The site on this acyl-CoA thioesterase posed a problem of mixed chemistry. Its strands exposed greasy valine, leucine and methionine side chains beside charged arginines and glutamates, and its loops were rich in serine and glycine. A binder had to cover the nonpolar surface while accommodating the polar groups around it.

The binder was a 126-residue nanobody, and each mutant was built on the running best and compared with it. All structures and binding effects described here were predicted by computer, and none was measured.

Target sequence: MAQEREVPDPARLRLGSYPFVREVPARFADMDIQRHINNVAIASFYEDGRANLNMRMFGEGLFARVRDFRFVVLETRTRYLREAPFPATYRVGVGITRFGRSSFEYGLGLFHDDDCVGLCESVLVHMTSSGPTAIPPERRALMEKYAFPAAVRLEP

Starting nanobody: EVQLVESGGGLVQPGGSLRLSCAASGRTSSILIMAWFRQAPGQEREFVAGIVPLVGLDLYADSVRGRFTNSRDNSKNTLYLQMNSLRAEDTAVYYCAAVVRVDLARDKFEDWFQYWGQGTLVTVSS

Predicted structure:
Amino acid sequence: MAQEREVPDPARLRLGSYPFVREVPARFADMDIQRHINNVAIASFYEDGRANLNMRMFGEGLFARVRDFRFVVLETRTRYLREAPFPATYRVGVGITRFGRSSFEYGLGLFHDDDCVGLCESVLVHMTSSGPTAIPPERRALMEKYAFPAAVRLEP
Amino acid sequence: EVQLVESGGGLVQPGGSLRLSCAASGRTSSILIMAWFRQAPGQEREFVAGIVPLVGLDLYADSVRGRFTNSRDNSKNTLYLQMNSLRAEDTAVYYCAAVVRVDLARDKFEDWFQYWGQGTLVTVSS
């Protein structure tokens, strides 16, 4: 019930509030027959934002060659606020909204010019073969650079 | 909304084997993690083994790694735990559990789980 009535933080609706931004040009293949960006393409725009911020923060730790260092996307939630027109170049804002001991949440926004056309939340977990594992302090320090000012920091 | 039913518990001699099953029903497409926990008398419930279905990741507590093996039948929404080389200290009630939503406020992995089975007793005794 509380989640169904959640009102987004006004900062999430402004591109300038995001600590990390990716530009994503829409392609013809992203369009549906209504001349809007289809939902699969919108999901891929959010994935581009997440993947690139993950690369910025964690670099070498993302790839399978670093065997016991993984961030797994467990849950993602998408809201469609406005139709996303084609042709257009979009911007994806990404920032950390919550920190846990082994997990964190990205808050994402999809923008056409200054208009927020959608929002996405993603829960990521630092996962080893033994299960959820505390995020190392040096990684946590990098992540703080990309947190919203109002990000919730859950005490271990 | 998710129901979990364990089976396969029983009495077995040290060094023996047992296979547990957990059948999931209801809104099983919502399951993010399925896992086995166990609780011996007078002890805290502890994680044993689990799977993250979306990425095919198997998880094991160190105490059971190499002896216990997860497997899953997706067509039946059933998680299996093959327990080999059983020891007296493996005696416990084994619970199947599922995560359908992660609450970042919860540090302890056990506290992530919203749905639990009733448990099945495994006794390892001479």

Numbering runs sequentially along each chain, with no antibody scheme applied.

## Mutant 1: L32R, V102I and L104F

Grafting L32R, V102I and L104F onto the starting design greatly loosened its predicted grip. Originally, Leu32 in CDR1 lay against the target's Glu75. In CDR3, Val102 touched the target's Leu74 and Val123, and Leu104 met its Arg98, Ser103, Phe104 and Val123. Arginine might have paired with Glu75, but the mutant could not be placed reliably, and no single replacement could be blamed.

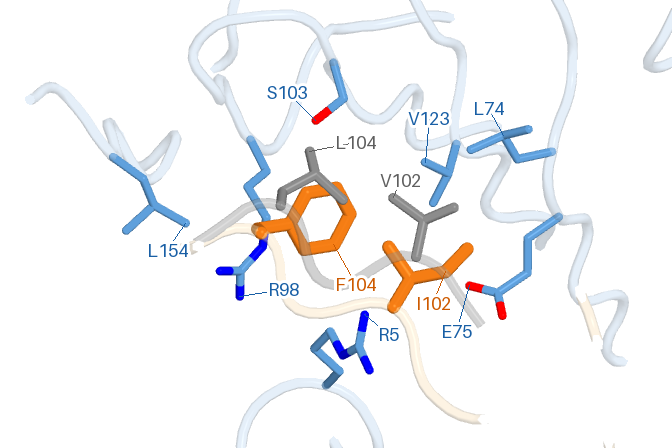
L104F and V102I near target Leu74, Arg98, Ser103 and Val123, with old side chains gray, new ones orange and target residues blue. Throughout, dashed lines are the polar contacts of just the one model drawn; only those that persist from model to model count as bonds in the text.

## Mutant 2: L32D and D58R

With L32D and D58R, predicted affinity fell far below that of the running best. Leu32 had rested on the target's Glu75, while Asp58 in CDR2 only grazed its Ser129. No dependable binding geometry emerged. An aspartate beside Glu75 may have been repelled, though the charge reversal at 58 could also have mattered.

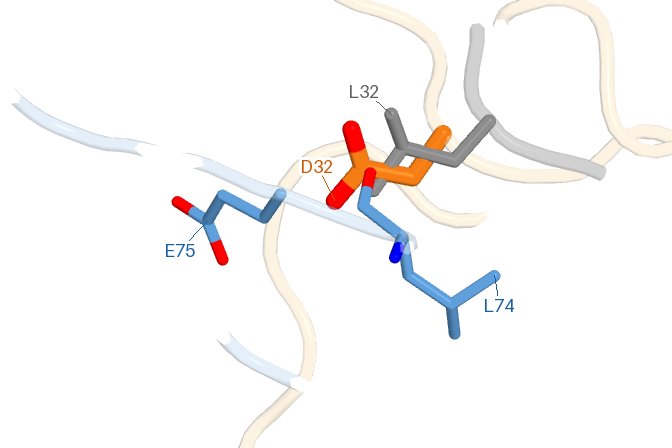
L32D beside target Leu74 and Glu75.

## Mutant 3: L104V and F109L

The variant carrying L104V and F109L had a much lower computed affinity. Both replacements shrank CDR3 side chains: Leu104, which reached the target's strands, and Phe109, which covered its Pro132. Lost nonpolar coverage was a plausible cause, but the modelled complex was too uncertain to show it.

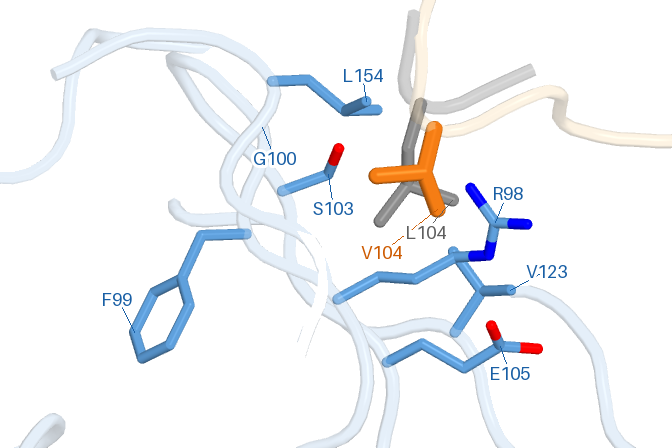
L104V among target Arg98, Ser103, Val123 and Leu154.

## Mutant 4: L32F, L57I and D107S

Against the running best, the L32F, L57I and D107S variant lost on predicted affinity. The original residues had touched the target's Glu75, Met127 and Arg101, respectively. The mutant added a ring in CDR1, shifted a branch in CDR2 and removed a charge in CDR3. With no trustworthy structure, these effects could not be separated.

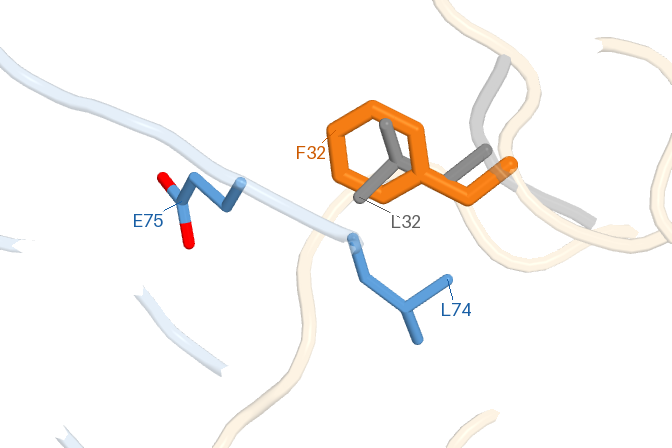
L32F next to target Leu74 and Glu75.

## Mutant 5: L32Y

Introducing L32Y alone loosened the modelled grip. Tyrosine kept leucine's contact with the target's Glu75 and added Leu74. The binder's Arg101 formed a salt bridge with Glu75 but also came near the target's like-charged Arg77, and the binder's Ala105 left the target's Leu154. The bulkier ring may have shifted CDR3 at a net cost. The starting design remained the running best.

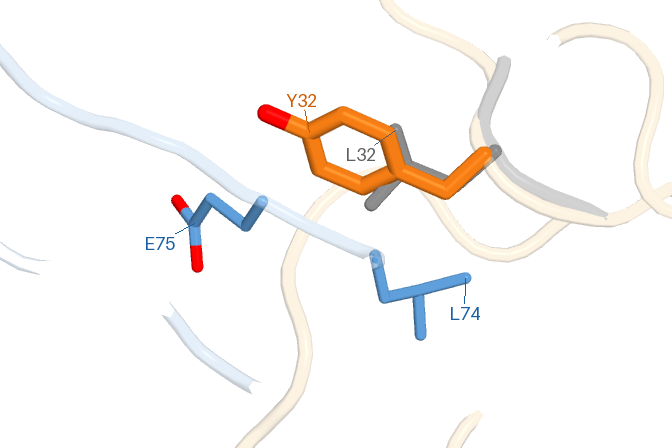
L32Y with target Leu74 and Glu75.

## Mutant 6: L59Q

With L59Q, computed affinity dropped steeply. Leu59 in CDR2 had lain across the target's Met127, Ser129 and Gly131, and the glutamine mutant found no convincing placement. An amide is costly to strip of water unless it finds hydrogen-bond partners, so this spot probably needed a nonpolar side chain.

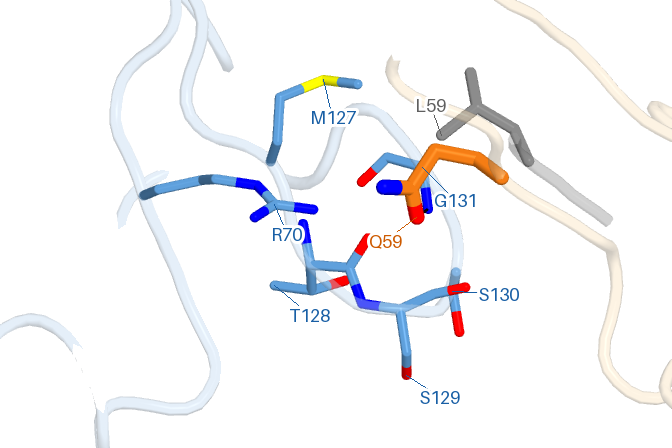
L59Q beside target Met127, Ser129 and Gly131.

## Mutant 7: D107N

The D107N variant had a higher predicted affinity and became the running best. Asparagine rested against the target's Arg101, as aspartate had. Elsewhere, the binder's Val52 reached the target's Met127 and its Tyr60 gained a backbone hydrogen bond to Ser130, while Ala105 lost the target's Leu154.

Removing an acid beside an arginine might sound harmful, but Asp107 had shown no salt bridge. A neutral amide of similar shape may have kept the packing without the cost of partly burying a charge.

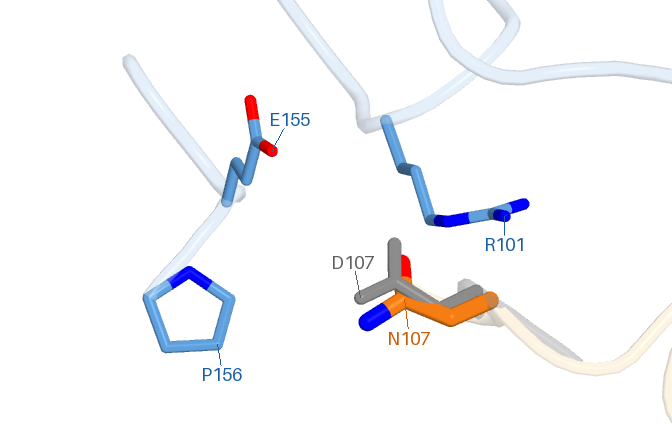
D107N near target Arg101, Glu155 and Pro156.

## Mutant 8: V102F

Against the running best, V102F won on computed affinity and was kept. In that background, Val102 touched only the target's Val123, whereas phenylalanine also reached Leu74 and Ser103. The binder's Leu32 settled against the target's Leu74 and Glu75, although Val52 slipped off Met127. The ring apparently filled nonpolar space over the strands that valine was too short to cover.

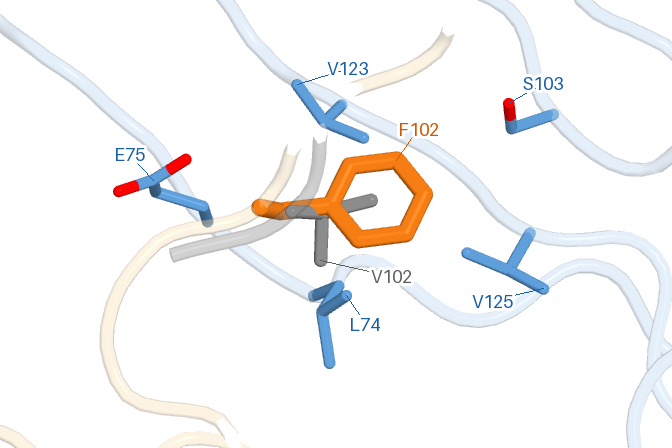
V102F among target Leu74, Ser103, Val123 and Val125.

## Mutant 9: P53K, L104M and K108T

Grafting P53K, L104M and K108T onto the running best improved its predicted grip, and all three were carried forward. Met104 kept leucine's contacts with the target's Arg98, Ser103 and Phe104, and extended to Phe99, Gly100, Glu105 and Leu154. Its flexible, unbranched chain seemed able to follow this uneven surface. Positions 53 in CDR2 and 108 in CDR3 had no lasting contact before or after, but could have altered loop shape, so methionine could not take sole credit.

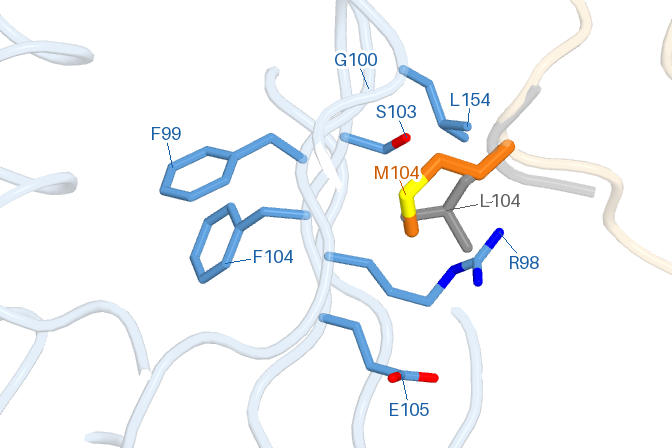
L104M against target Arg98, Phe99, Gly100, Phe104 and Leu154.

## Mutant 10: F109E

With F109E, modelled affinity decreased sharply. Glutamate still touched the target's Pro132 and even made a salt bridge with its Arg101. The interface shifted, however: the binder's Leu59 lost the target's Ser129 and Gly131, and Val55 lost Val72, while the binder's Phe47 and Val52 picked up contacts. An exposed ion pair was probably poor compensation for an aromatic ring lying on proline.

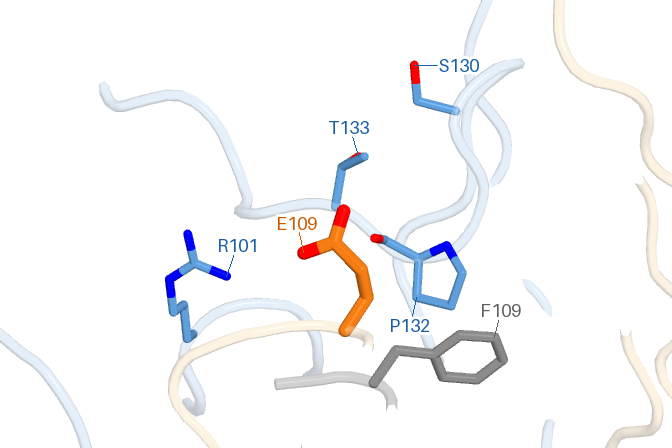
F109E near target Arg101 and Pro132.

## Mutant 11: L57F and L59F

The L57F and L59F variant showed higher computed affinity and took over as the running best. Leu57 had been touching just the target's Val72, and Phe57 added Arg70 and Met127. Phe59 kept Met127 and Gly131, exchanging Ser129 for Ser130 and Pro132.

The binder's Val52 gained the target's Val72 and Leu74, and its Arg65 bonded to the Ser129 backbone. Meanwhile, Val55 lost its Val72 contact and Tyr60 its bond to Ser130. The rings likely covered the surface around Met127 more fully, though neither was tested alone.

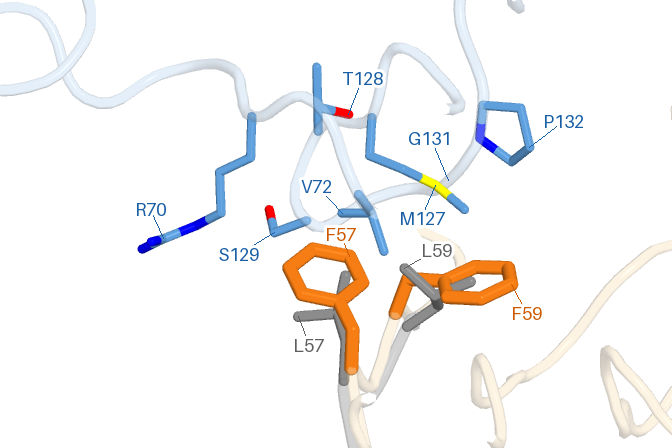
L57F and L59F around target Arg70, Val72, Met127 and Pro132.

## Mutant 12: F59L and M104L

Against the running best, the double reversion F59L and M104L lost on predicted affinity. Leu59 touched the target's Met127 and Ser129 but gave up Ser130, Gly131 and Pro132. Leu104 no longer reached the target's Phe99, Gly100 or Leu154. Small adjustments around the serine loop, including a Phe57 contact with the target's Thr128, evidently did not compensate. At least one of Phe59 and Met104 therefore seemed to contribute.

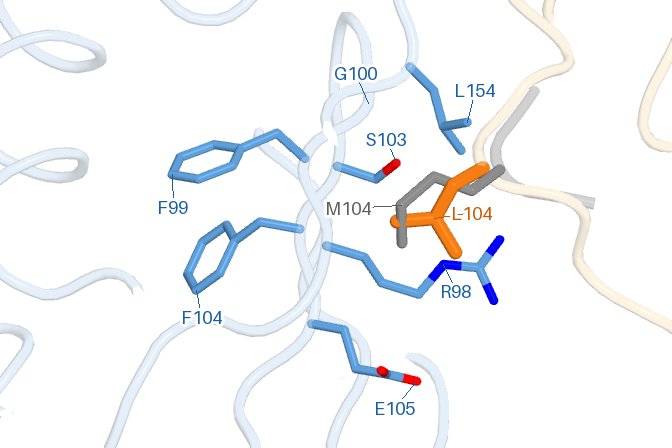
M104L beside target Arg98, Phe99, Gly100 and Leu154.

## Mutant 13: F57R, F59Y and N107H

Adding F57R, F59Y and N107H greatly weakened the modelled grip. Arg57 abandoned the target's Val72 and Met127 and sat near its Arg70, where repulsion was likely. Tyr59 held Met127 and Gly131 but moved from Ser130 and Pro132 to Thr128 and Ser129. His107 kept the target's Arg101 and added Glu155 and Pro156, while Met104 lost Gly100. The paired positive charges were the clearest suspect, although no mutant isolated them.

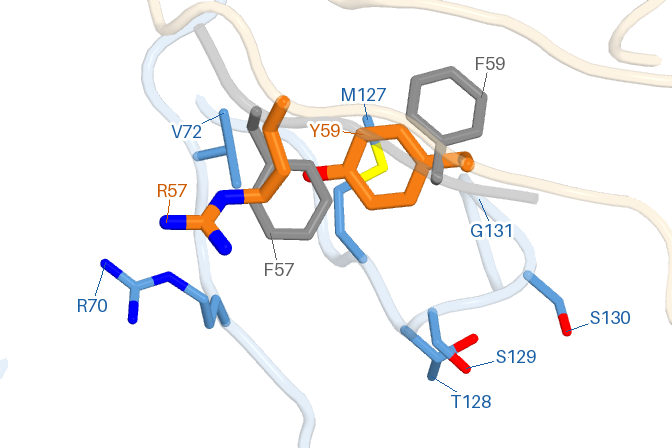
F57R and F59Y near target Arg70, Val72, Met127 and Ser129.

## Mutant 14: W112G

With W112G, predicted affinity fell a long way. Trp112 in CDR3 had leaned on the target's Pro132, and glycine offered no steady contact. The binder's Phe102 also lost the target's Val123, and Asn107 lost Arg101. These wider losses suggested that the tryptophan braced the loop as well as covering the proline.

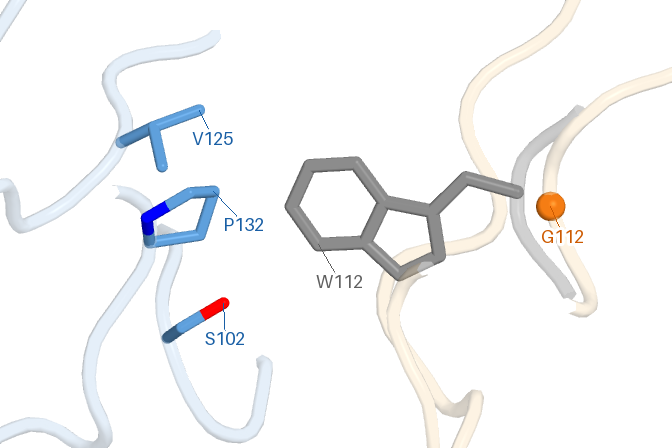
W112G near target Ser102, Val125 and Pro132.

## Mutant 15: N107E and W112F

The N107E and W112F variant had a far lower computed affinity. Glu107 replaced asparagine's packing on the target's Arg101 with a hydrogen bond involving backbone, but formed no salt bridge. Phe112 failed to keep tryptophan's contact with Pro132. The binder's Met104 lost the target's Gly100 and Leu154, although Phe102 gained Val125. Either the restored charge or the smaller ring could have been responsible.

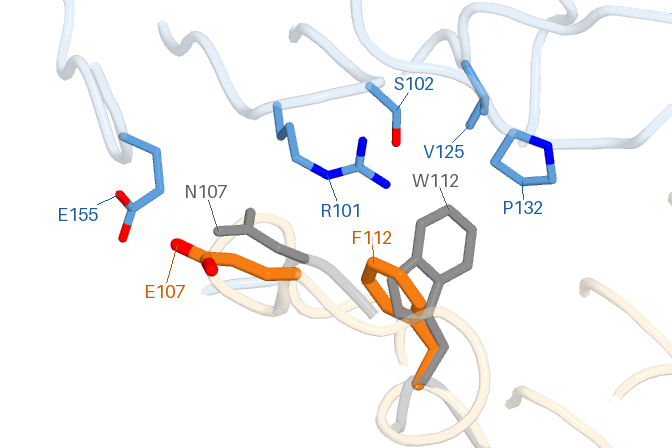
N107E and W112F near target Arg101, Val125 and Pro132.

## What the target wanted

The best design overall was mutant 11, carrying P53K, L57F, L59F, V102F, L104M, D107N and K108T. It was predicted to bind far better than the start, with a confidently modelled interface.

Final sequence: EVQLVESGGGLVQPGGSLRLSCAASGRTSSILIMAWFRQAPGQEREFVAGIVKLVGFDFYADSVRGRFTNSRDNSKNTLYLQMNSLRAEDTAVYYCAAVVRFDMARNTFEDWFQYWGQGTLVTVSS

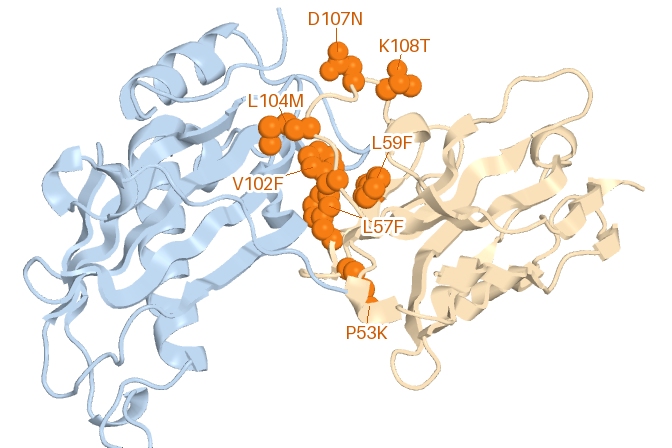
The whole final complex, with the target pale blue, the binder pale orange and side chains that differ from the start as orange spheres.

The predictions favored broad nonpolar coverage. In CDR2, that meant phenylalanines at 57 and 59 around the target's Met127. In CDR3, it meant Phe102 over the target's Leu74 and Val123, flexible Met104 along the stretch from Arg98 to Phe104, and Phe109 and Trp112 on Pro132. Leucine remained the preferred residue at 32, and neutral asparagine at 107. The binder's Tyr60, Asp62 and Arg65 supplied framework hydrogen bonds to the target's Ser129 and Ser130.

The predictions disfavored glutamine at 59, tyrosine at 32, glycine at 112 and glutamate at 109, even with its salt bridge. Less certainly, they argued against a positive charge facing the target's Arg70. Above all, they favored keeping the nonpolar contacts intact and extending them where there was room.